The target was a LytTR family transcriptional regulator from Lacihabitans.

Target sequence: MALKNLHIIRNIELDPEDILMFESDVNYSLIWLQNGRKLTVAKTLKQISEIVKDAPFVRVNRQVMLNAFHVKCLGDNTNKQTVELNNGVKITFSRRRAADAQNYIQKYLIN

Starting antibody Fv, numbered sequentially along each chain: VH: QVQLQESGPGLVKPSETLSLTCSISGVSLDNRTWSWIRQSPGKGLEWIGYIVQDTIKAYNPSLKSRLTISVDTSKNQFSLKITSVTAADTAVYYCASQRISDDTGIEYWGQGTPVTVSS VL: EIVLTQSPATLSVSPGGRASLSCRASQSVSNYLSWYQQKPGQAPRLVIYGASNRATDISPRFSGSRSGTDFNLTISRMQSGDFAVYFCQQDDSTPLTFGQGTKLEIK

The predicted pose of the binder on its target:
Amino acid sequence: MALKNLHIIRNIELDPEDILMFESDVNYSLIWLQNGRKLTVAKTLKQISEIVKDAPFVRVNRQVMLNAFHVKCLGDNTNKQTVELNNGVKITFSRRRAADAQNYIQKYLIN
Amino acid sequence: QVQLQESGPGLVKPSETLSLTCSISGVSLDNRTWSWIRQSPGKGLEWIGYIVQDTIKAYNPSLKSRLTISVDTSKNQFSLKITSVTAADTAVYYCASQRISDDTGIEYWGQGTPVTVSS
Amino acid sequence: EIVLTQSPATLSVSPGGRASLSCRASQSVSNYLSWYQQKPGQAPRLVIYGASNRATDISPRFSGSRSGTDFNLTISRMQSGDFAVYFCQQDDSTPLTFGQGTKLEIK
């Protein structure tokens, strides 16, 4: 199923597949792109979540909302509370969100 | 002091490739659109396309199949290529920039460089 | 594609007078409409952004307004440097588009 392009920034269309994650930074958010570049947007993760609600993004902790399509694996040998993205970045789930976020992500791993 | 400066050949033969470079000083490449805009007597101002963060591109559908915009961050430059040019591509070409996170309009423009497509 | 239709094509105003230039969008662009001034041989210069905000170093004699899809640029107490071609431009969505221009000339 082809996902619709996202309009998080006015007149800039972002392909959901190009976005690894959103990261909160005080009064703005960072959009991490697959090519290693980042965009800054004056929106909170809450505001972004409304825009991207039909794409496979999930909040995993206070600062990060990640793209389930770009998860490599859940956990490692020493810490089950982590997720590794396809670029090698590892994110730790918040204790409160871990169960729901892991269940969400696992739907995309079995595809 | 922000400066954008176009460079490239002013005369291009039909069917060949138009190639321009914009040199940038005084402003970061980050979090800005980097655009090409052209102006001709017959069509006025026409947005060609932009690039953001080396990778996110948007092209005018009328030119999309012939168009490449790219960035060289080591040289602080971005470029335009239009293949298979015709007389309709004769125009003054501007590079320009706008912040992506603010409502500012296109605040920086190069001086413009005329390009004529003629045999 | 959003079409911007400017009127009139040419407007003649005496020095010291008042000019009102119109731009109509073919669909909503919210407030994402800018105005540019262009003098012969020069690049366009941003005058108004966000429908009504003056760009840096632009005289308060310039003002912009919006009513729905209709936008106006007003220039009061016209000075010699104000006689130029003016373009509106939307950046609500791609492709970004410009109006065809209004030439503001001395009466």
């Amino acid at each position: 199923m082809a996902l619709k392009n996202l309009h998080i920034i006015r007149n800039i269309e972002l392909d959901p597949e190009d976005i690894l994650m959103f990261e909160s930074d005080v009064n703005y958010s960072l959009i991490w792109l697959q090519n290693g570049r980042k965009l800054t947007v004056a929106k909170t993760l809450k505001q972004i979540s409304e825009i991207v609600k039909d794409a496979p993004f999930v909040r995993v902790n206070r600062q990060v909302m990640l793209n389930a399509f770009h998860v490599k694996c859940l956990g490692d040998n020493t810490n089950k509370q982590t997720v590794e993205l396809n670029n090698g970045v590892k994110i730790t789930f918040s204790r409160r969100r871990a169960a729901d976020a892991q269940n969400y992500i696992q739907k995309y791993l079995i595809n | 002091q922000v400066q954008l400066q176009e460079s490239g050949p002013g005369l291009v033969k039909p069917s060949e490739t138009l190639s321009l470079t914009c040199s940038i000083s005084g402003v970061s490449l980050d979090n800005r659109t980097w655009s090409w805009i052209r102006q001709s007597p017959g069509k006025g101002l026409e947005w060609i396309g932009y690039i953001v963060q080396d990778t996110i591109k948007a092209y005018n559908p009328s030119l999309k199949s012939r168009l490449t915009i790219s960035v060289d961050t080591s040289k602080n430059q971005f470029s335009l290529k239009i293949t298979s040019v015709t007389a309709a591509d004769t125009a003054v070409y501007y590079c320009a920039s706008q912040r992506i996170s603010d409502d500012t309009g296109i605040e920086y423009w190069g001086q413009g460089t005329p390009v004529t497509v003629s045999s | 594609e959003i079409v911007l239709t400017q009127s009139p094509a040419t407007l003649s105003v005496s020095p010291g007078g008042r000019a009102s230039l119109s731009c109509r969008a073919s669909q909503s662009v919210s407030n994402y409409l800018s105005w540019y001034q262009q003098k012969p041989g020069q690049a366009p210069r941003l005058v108004i952004y966000g429908a009504s905000n003056r760009a840096t170093d632009i005289s308060p004699r310039f003002s912009g307004s919006r009513s729905g899809t209709d936008f106006n640029l007003t220039i009061s107490r016209m000075q010699s440097g104000d006689f130029a071609v003016y373009f509106c431009q939307q950046d609500d969505s791609t492709p970004l588009t410009f109006g065809q221009g209004t030439k503001l000339e001395i009466k």

Nothing here was measured: every structure and outcome came from a computational prediction.

The first trial changed light-chain Tyr32 to Glu in CDR-L1, where the tyrosine lay against Arg10 in a target loop. With this edit in the binder, predicted affinity held. The glutamate added a salt bridge to Arg10, but light-chain Asp91 lost its backbone hydrogen bond to that arginine, so the new ion pair brought no evident net benefit.

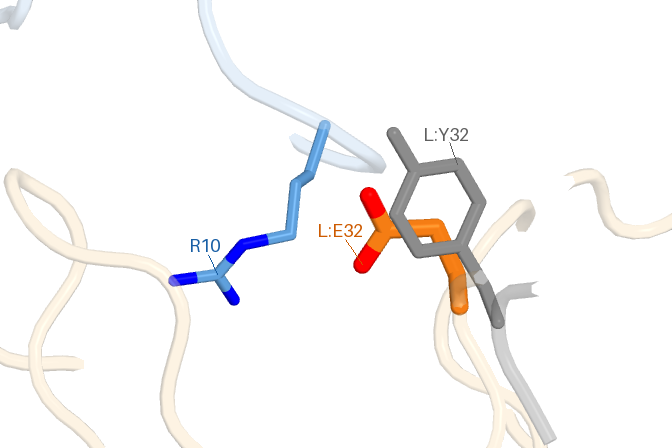
Light-chain Tyr32 to Glu beside target Arg10, with the old side chain gray, the new one orange and the target's residues blue. In every panel, a dashed line is a polar contact in that particular model; only those that persist from model to model count as bonds in the text.

Trial 2 tried the opposite charge, light-chain Tyr32 to Arg, again replacing the ring against target Arg10. The variant was predicted to perform like the incumbent, still the starting design. The new arginine rested on Arg10 despite their like charges. Since neither sign mattered much, this site was probably exposed enough for water to screen it.

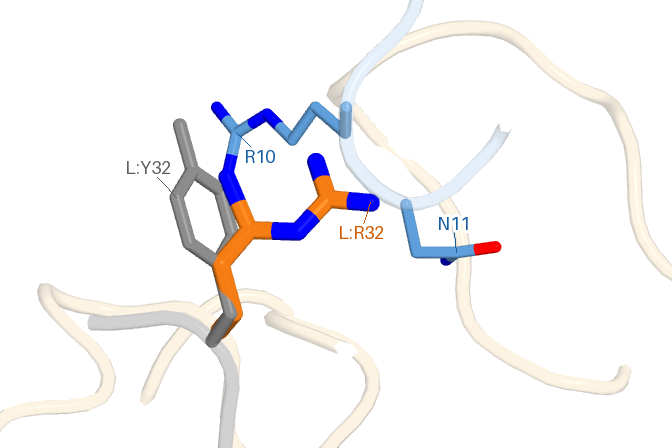
Light-chain Tyr32 to Arg, with target Arg10 and Asn11.

Trial 3 changed heavy-chain Asp54 to Tyr in CDR-H2, where the aspartate formed a salt bridge with Arg37 on a target strand. Predicted affinity was neither gained nor lost. The ring lay against Arg37 instead, and neighboring contacts shifted. The salt bridge appeared replaceable.

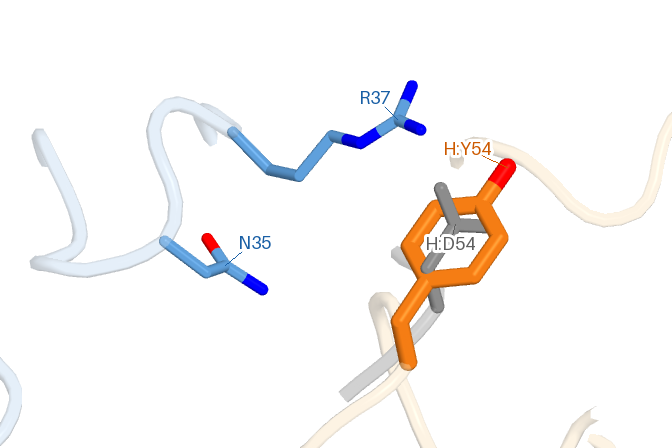
Heavy-chain Asp54 to Tyr, with target Asn35 and Arg37.

Trial 4 changed heavy-chain Tyr50 to Lys. This CDR-H2 tyrosine hydrogen-bonded to the backbone of target Asn11 and covered Ile12. Modelled engagement waned sharply, and the complex could not be placed reliably. A flexible, charged chain was probably a poor substitute for a rigid ring beside a hydrophobic residue.

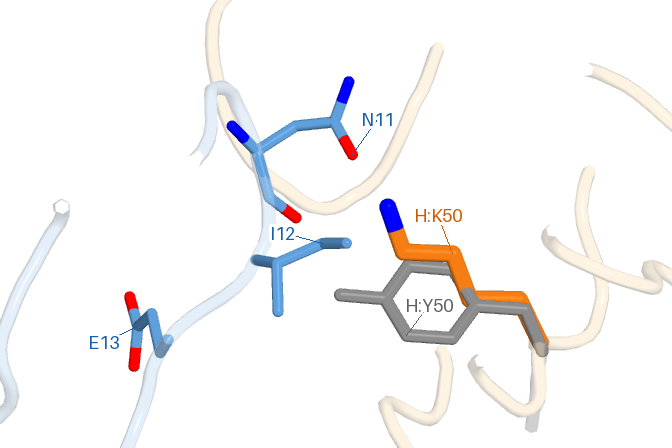
Heavy-chain Tyr50 to Lys, laid onto the earlier design's pose, with target Asn11, Ile12 and Glu13.

Trial 5 combined heavy-chain Tyr50 to Arg, Asp54 to Gln and, in CDR-H3, Asp102 to Ser. The old residues met target Asn11 and Ile12, Arg37, and Arg10, respectively. With these edits, predicted affinity fell steeply, and again no dependable binding arrangement emerged. The lysine result made a positive charge at position 50 the leading suspect, though the other edits could have contributed.

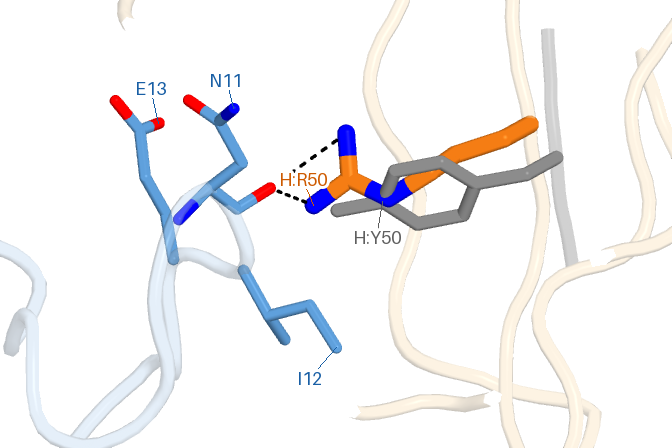
Heavy-chain Tyr50 to Arg, with target Asn11, Ile12 and Glu13.

Trial 6 changed heavy-chain Thr55 to Leu in CDR-H2, where the threonine touched target Asn35. The variant was predicted to outperform the incumbent and took its place. Leucine kept that contact and also reached target Leu33 and the helix residue Asp18, while heavy-chain Gln53 gained contact with Leu33. The added nonpolar packing apparently outweighed the loss of the salt bridge from heavy-chain Asp54 to target Arg37.

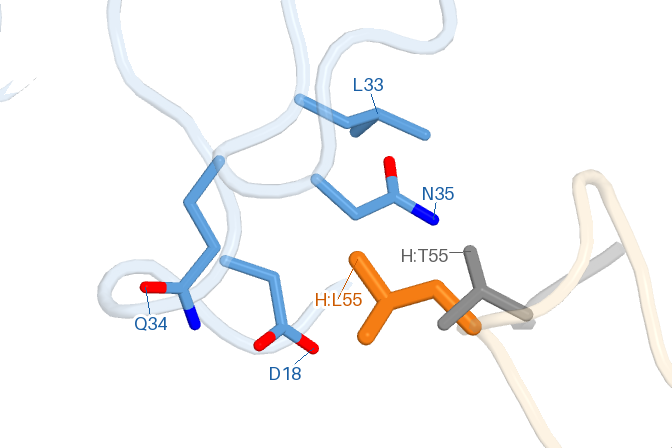
Heavy-chain Thr55 to Leu, with target Asp18, Leu33, Gln34 and Asn35.

Trial 7 made heavy-chain Gln53 to Trp in CDR-H2, with light-chain Asp91 to Asn and Ser93 to Arg in CDR-L3. Gln53 had lain across target Leu33, Arg37 and Leu39, hydrogen-bonding to Asn35, Arg37 and Lys38. Asp91 had bonded to target Arg10 and Asn11, while Ser93 only grazed Asn11. Predicted affinity was gained, and all three edits entered the incumbent.

Trp53 rested on Arg37 and kept the backbone bond to Asn35. Asn91 gave up the Arg10 salt bridge, and Arg93 stayed peripheral. Heavy-chain Asp102 gained a salt bridge to target Lys43. An indole can pair well with arginine, but the contacts did not clearly explain the gain, and no edit could be credited alone.

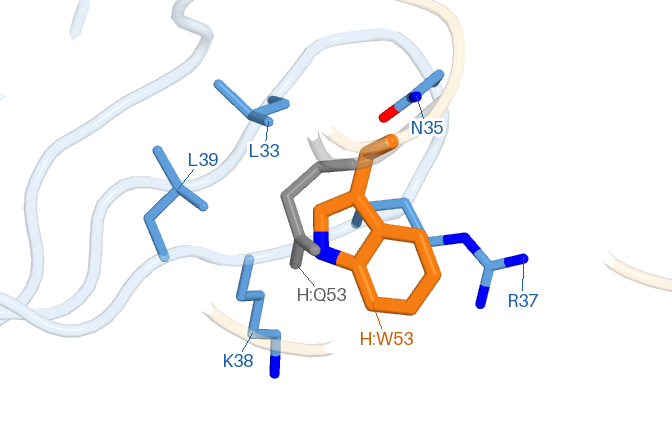
Heavy-chain Gln53 to Trp, with target Leu33, Asn35, Arg37, Lys38 and Leu39.

Trial 8 changed heavy-chain Asn31 to Ser and Thr33 to Val in CDR-H1. Asn31 hydrogen-bonded to the backbone of target Thr40, and Thr33 brushed Ile12. Predicted engagement waned. The serine made no lasting contact and the valine remained marginal, while heavy-chain Ile56 and Ile100 slipped off target Leu33 and Ile12, respectively. Looser packing may have been responsible.

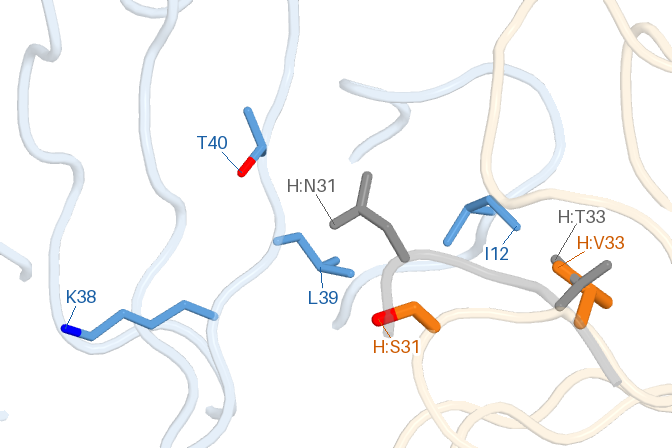
Heavy-chain Asn31 to Ser and Thr33 to Val, with target Ile12, Lys38, Leu39 and Thr40.

Trial 9 changed heavy-chain Leu55 to Tyr, at the site bordered by target Asp18, Leu33 and Asn35. With tyrosine there, predicted affinity fell. The ring kept these neighbors and even hydrogen-bonded to Asp18, but heavy-chain Trp53 lost its backbone bond to Asn35. Perhaps the larger side chain fitted less comfortably. An extra hydrogen bond was no guarantee of improvement.

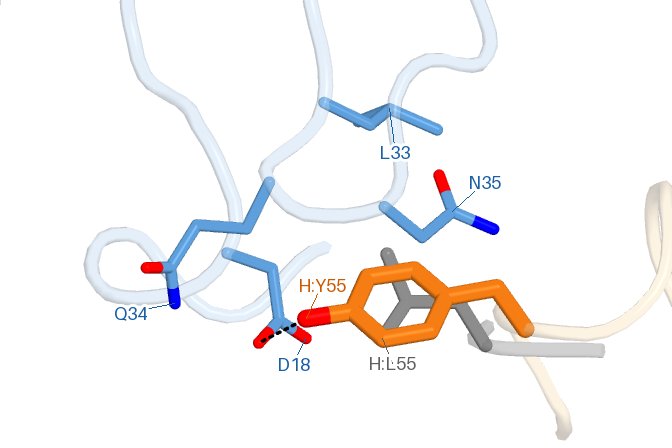
Heavy-chain Leu55 to Tyr, with target Asp18, Leu33, Gln34 and Asn35.

Trial 10 paired heavy-chain Asn31 to Met with light-chain Tyr32 to Gly, replacing residues that touched target Thr40 and Arg10, respectively. The variant was predicted to match the incumbent, which was retained. Methionine lay on target Leu39, as heavy-chain Trp53 now did, and glycine hardly reached Arg10. Unless the edits offset each other, neither the Thr40 hydrogen bond nor the light-chain ring was essential.

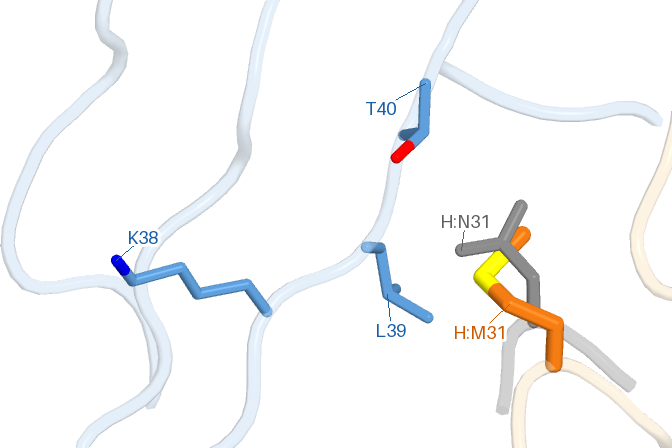
Heavy-chain Asn31 to Met, with target Lys38, Leu39 and Thr40.

Trial 11 changed light-chain Asp92 to Glu and Thr94 to Asp in CDR-L3. Asp92 formed a salt bridge with target Arg10, while Thr94 touched Asn11 and hydrogen-bonded to Glu13. Predicted affinity was lost. Glu92 preserved the salt bridge, but Asp94 put a negative charge beside Glu13, and heavy-chain Tyr50 and light-chain Asn91 lost their bonds to Asn11. Repulsion was a plausible cause, though it was not tested alone.

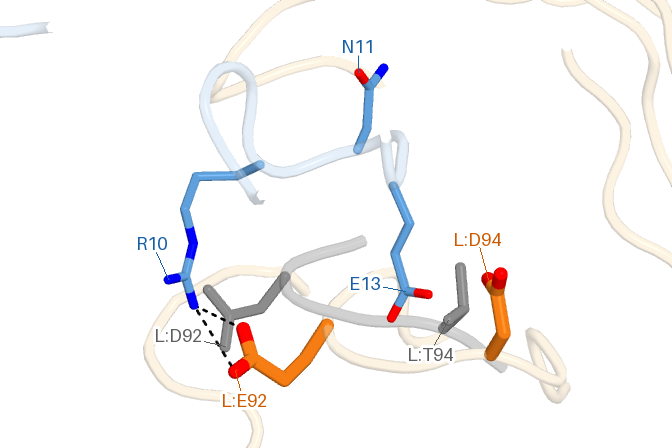
Light-chain Asp92 to Glu and Thr94 to Asp, with target Arg10, Asn11 and Glu13.

Trial 12 combined heavy-chain Leu55 to Glu with light-chain Tyr32 to Arg and Asn91 to Tyr. Leu55 sat against target Asp18, Leu33 and Asn35, Tyr32 against Arg10, and Asn91 bonded to Asn11. Modelled engagement dropped drastically, leaving no trustworthy complex. Arg32 had been tolerated earlier, so suspicion fell on an acid near Asp18, a bulky ring near Asn11, or both.

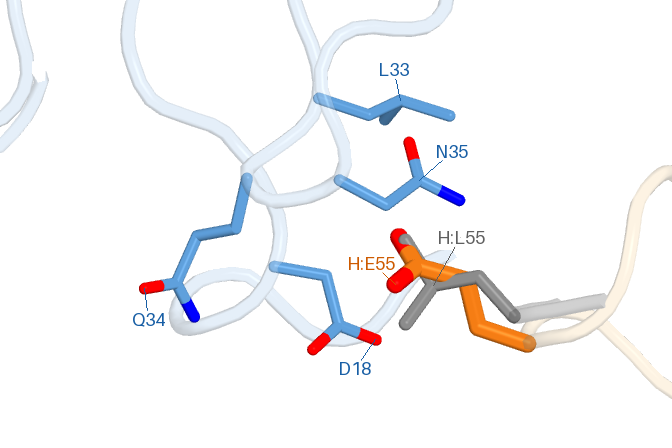
Heavy-chain Leu55 to Glu, with target Asp18, Leu33, Gln34 and Asn35.

Trial 13 changed heavy-chain Tyr50 to Phe and Leu55 to Val. Tyr50 by now hydrogen-bonded to the backbone of both target Asn11 and Glu13, and Leu55 spanned Asp18, Leu33 and Asn35. With this pair, predicted affinity declined. Phenylalanine still covered target Ile12 but had no hydroxyl for those bonds, and the shorter valine reached only Asn35. Either loss could have mattered.

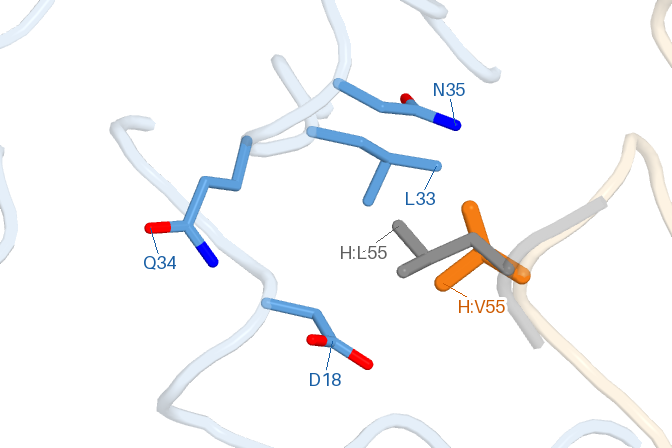
Heavy-chain Leu55 to Val, with target Asp18, Leu33, Gln34 and Asn35.

Trial 14 paired heavy-chain Tyr50 to Phe with light-chain Tyr32 to Asp, altering the rings at target Asn11 to Glu13 and at Arg10. The variant was predicted to underperform the incumbent. Asp32 formed a salt bridge with Arg10, while Phe50 kept only the Ile12 contact. Because glutamate at position 32 had been neutral, the missing hydroxyl at position 50 was the likelier cause.

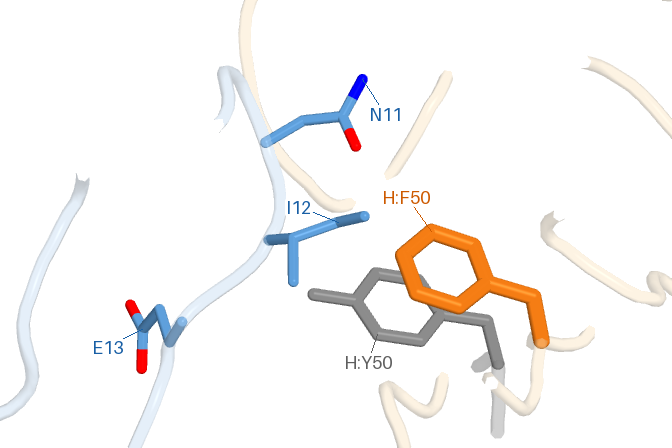
Heavy-chain Tyr50 to Phe, with target Asn11, Ile12 and Glu13.

Trial 15 changed heavy-chain Ile100 to Phe in CDR-H3 and light-chain Asp92 to Tyr. Ile100 touched target Ile9 and Ile12, and Asp92 paired with Arg10. Predicted affinity rose, and this variant became the incumbent.

Phe100 kept both contacts and extended to Ile31, Leu39 and Val41 on the target's strands. Heavy-chain Asn31, Val52 and Trp53 also closed on Leu39. Tyr92 replaced the salt bridge with packing and a backbone hydrogen bond to Arg10. Fuller burial of the hydrophobic patch was an attractive explanation, but the two edits were never separated.

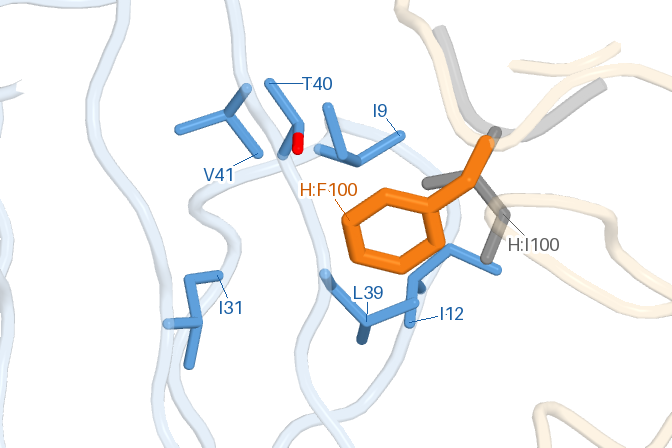
Heavy-chain Ile100 to Phe, with target Ile9, Ile12, Ile31, Leu39, Thr40 and Val41.

Trial 16 changed heavy-chain Ser101 to Asp in CDR-H3 and light-chain Leu96 to Asn in CDR-L3. These residues only skimmed target Ile9 and Asn11, respectively. Predicted engagement persisted unchanged, and the edits were not kept. Asp101 stayed marginal. Asn96 gained a hydrogen bond to Asn11 while heavy-chain Tyr50 lost its own, possibly an even trade.

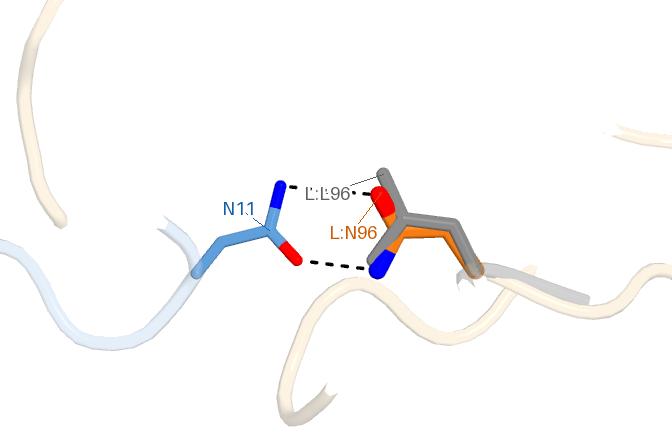
Light-chain Leu96 to Asn, with target Asn11.

Trial 17 combined heavy-chain Trp53 to Gln and Leu55 to Glu with light-chain Asn91 to Ser. Trp53 lay on target Arg37 and Leu39, Leu55 on Asp18, Leu33 and Asn35, and Asn91 hydrogen-bonded to Asn11. With these edits, predicted affinity fell. Gln53 recovered most of its earlier contacts, but Ser91 lost the hydrogen bond, and Glu55 left Leu33 and sat near the like-charged Asp18. That mismatch fitted trial 12, although glutamate was never tried alone.

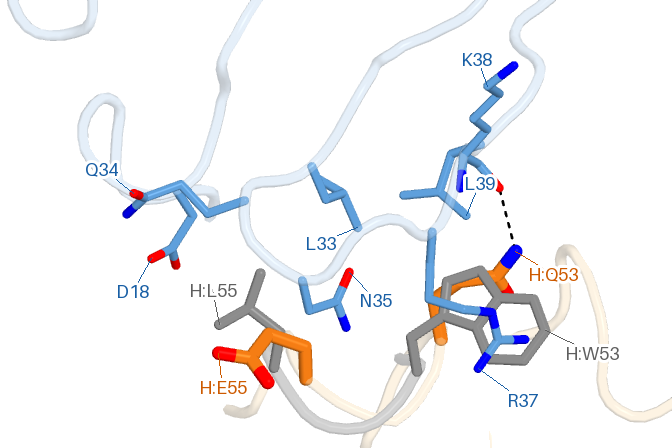
Heavy-chain Trp53 to Gln and Leu55 to Glu, with target Asp18, Leu33, Asn35, Arg37 and Leu39.

The best design was therefore that of trial 15, carrying heavy-chain Trp53, Leu55 and Phe100 and light-chain Asn91, Tyr92 and Arg93. It was predicted to be far better than the start, with a confidently modelled interface.

Final design: VH: QVQLQESGPGLVKPSETLSLTCSISGVSLDNRTWSWIRQSPGKGLEWIGYIVWDLIKAYNPSLKSRLTISVDTSKNQFSLKITSVTAADTAVYYCASQRFSDDTGIEYWGQGTPVTVSS VL: EIVLTQSPATLSVSPGGRASLSCRASQSVSNYLSWYQQKPGQAPRLVIYGASNRATDISPRFSGSRSGTDFNLTISRMQSGDFAVYFCQQNYRTPLTFGQGTKLEIK

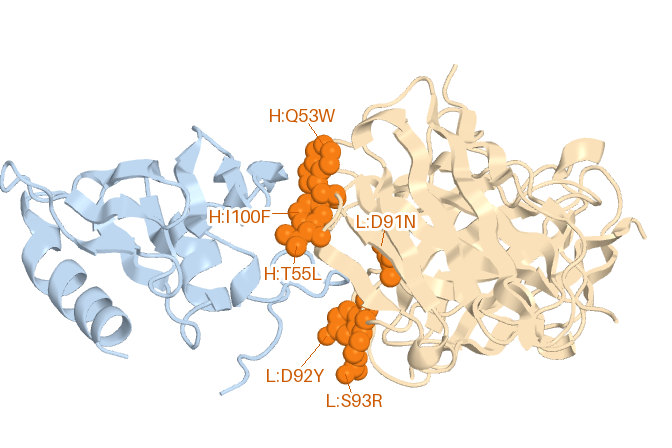
The whole final complex, with the target pale blue, the binder pale orange and the side chains that differ from the start as orange spheres.

For this target, the predictions favored well-fitted packing over added salt bridges. They supported leucine at heavy-chain 55 against target Leu33, and tyrosine at heavy-chain 50, covering Ile12 and bonding to the backbone of Asn11 and Glu13. With support only from combined edits, they favored phenylalanine at heavy-chain 100 on the patch of Ile9, Ile12, Ile31, Leu39 and Val41, and tryptophan at heavy-chain 53 over Arg37 and Leu39. In the light chain, tyrosine at 92 suited target Arg10, with uncharged polar residues at 91 and 94 facing Asn11 and Glu13.

Light-chain 32 and heavy-chain 54 looked permissive. The predictions argued against a positive charge at heavy-chain 50 or tyrosine at 55 and, more tentatively, against removing the hydroxyl at 50, shortening the side chain at 55, or placing acids beside target Asp18 and Glu13.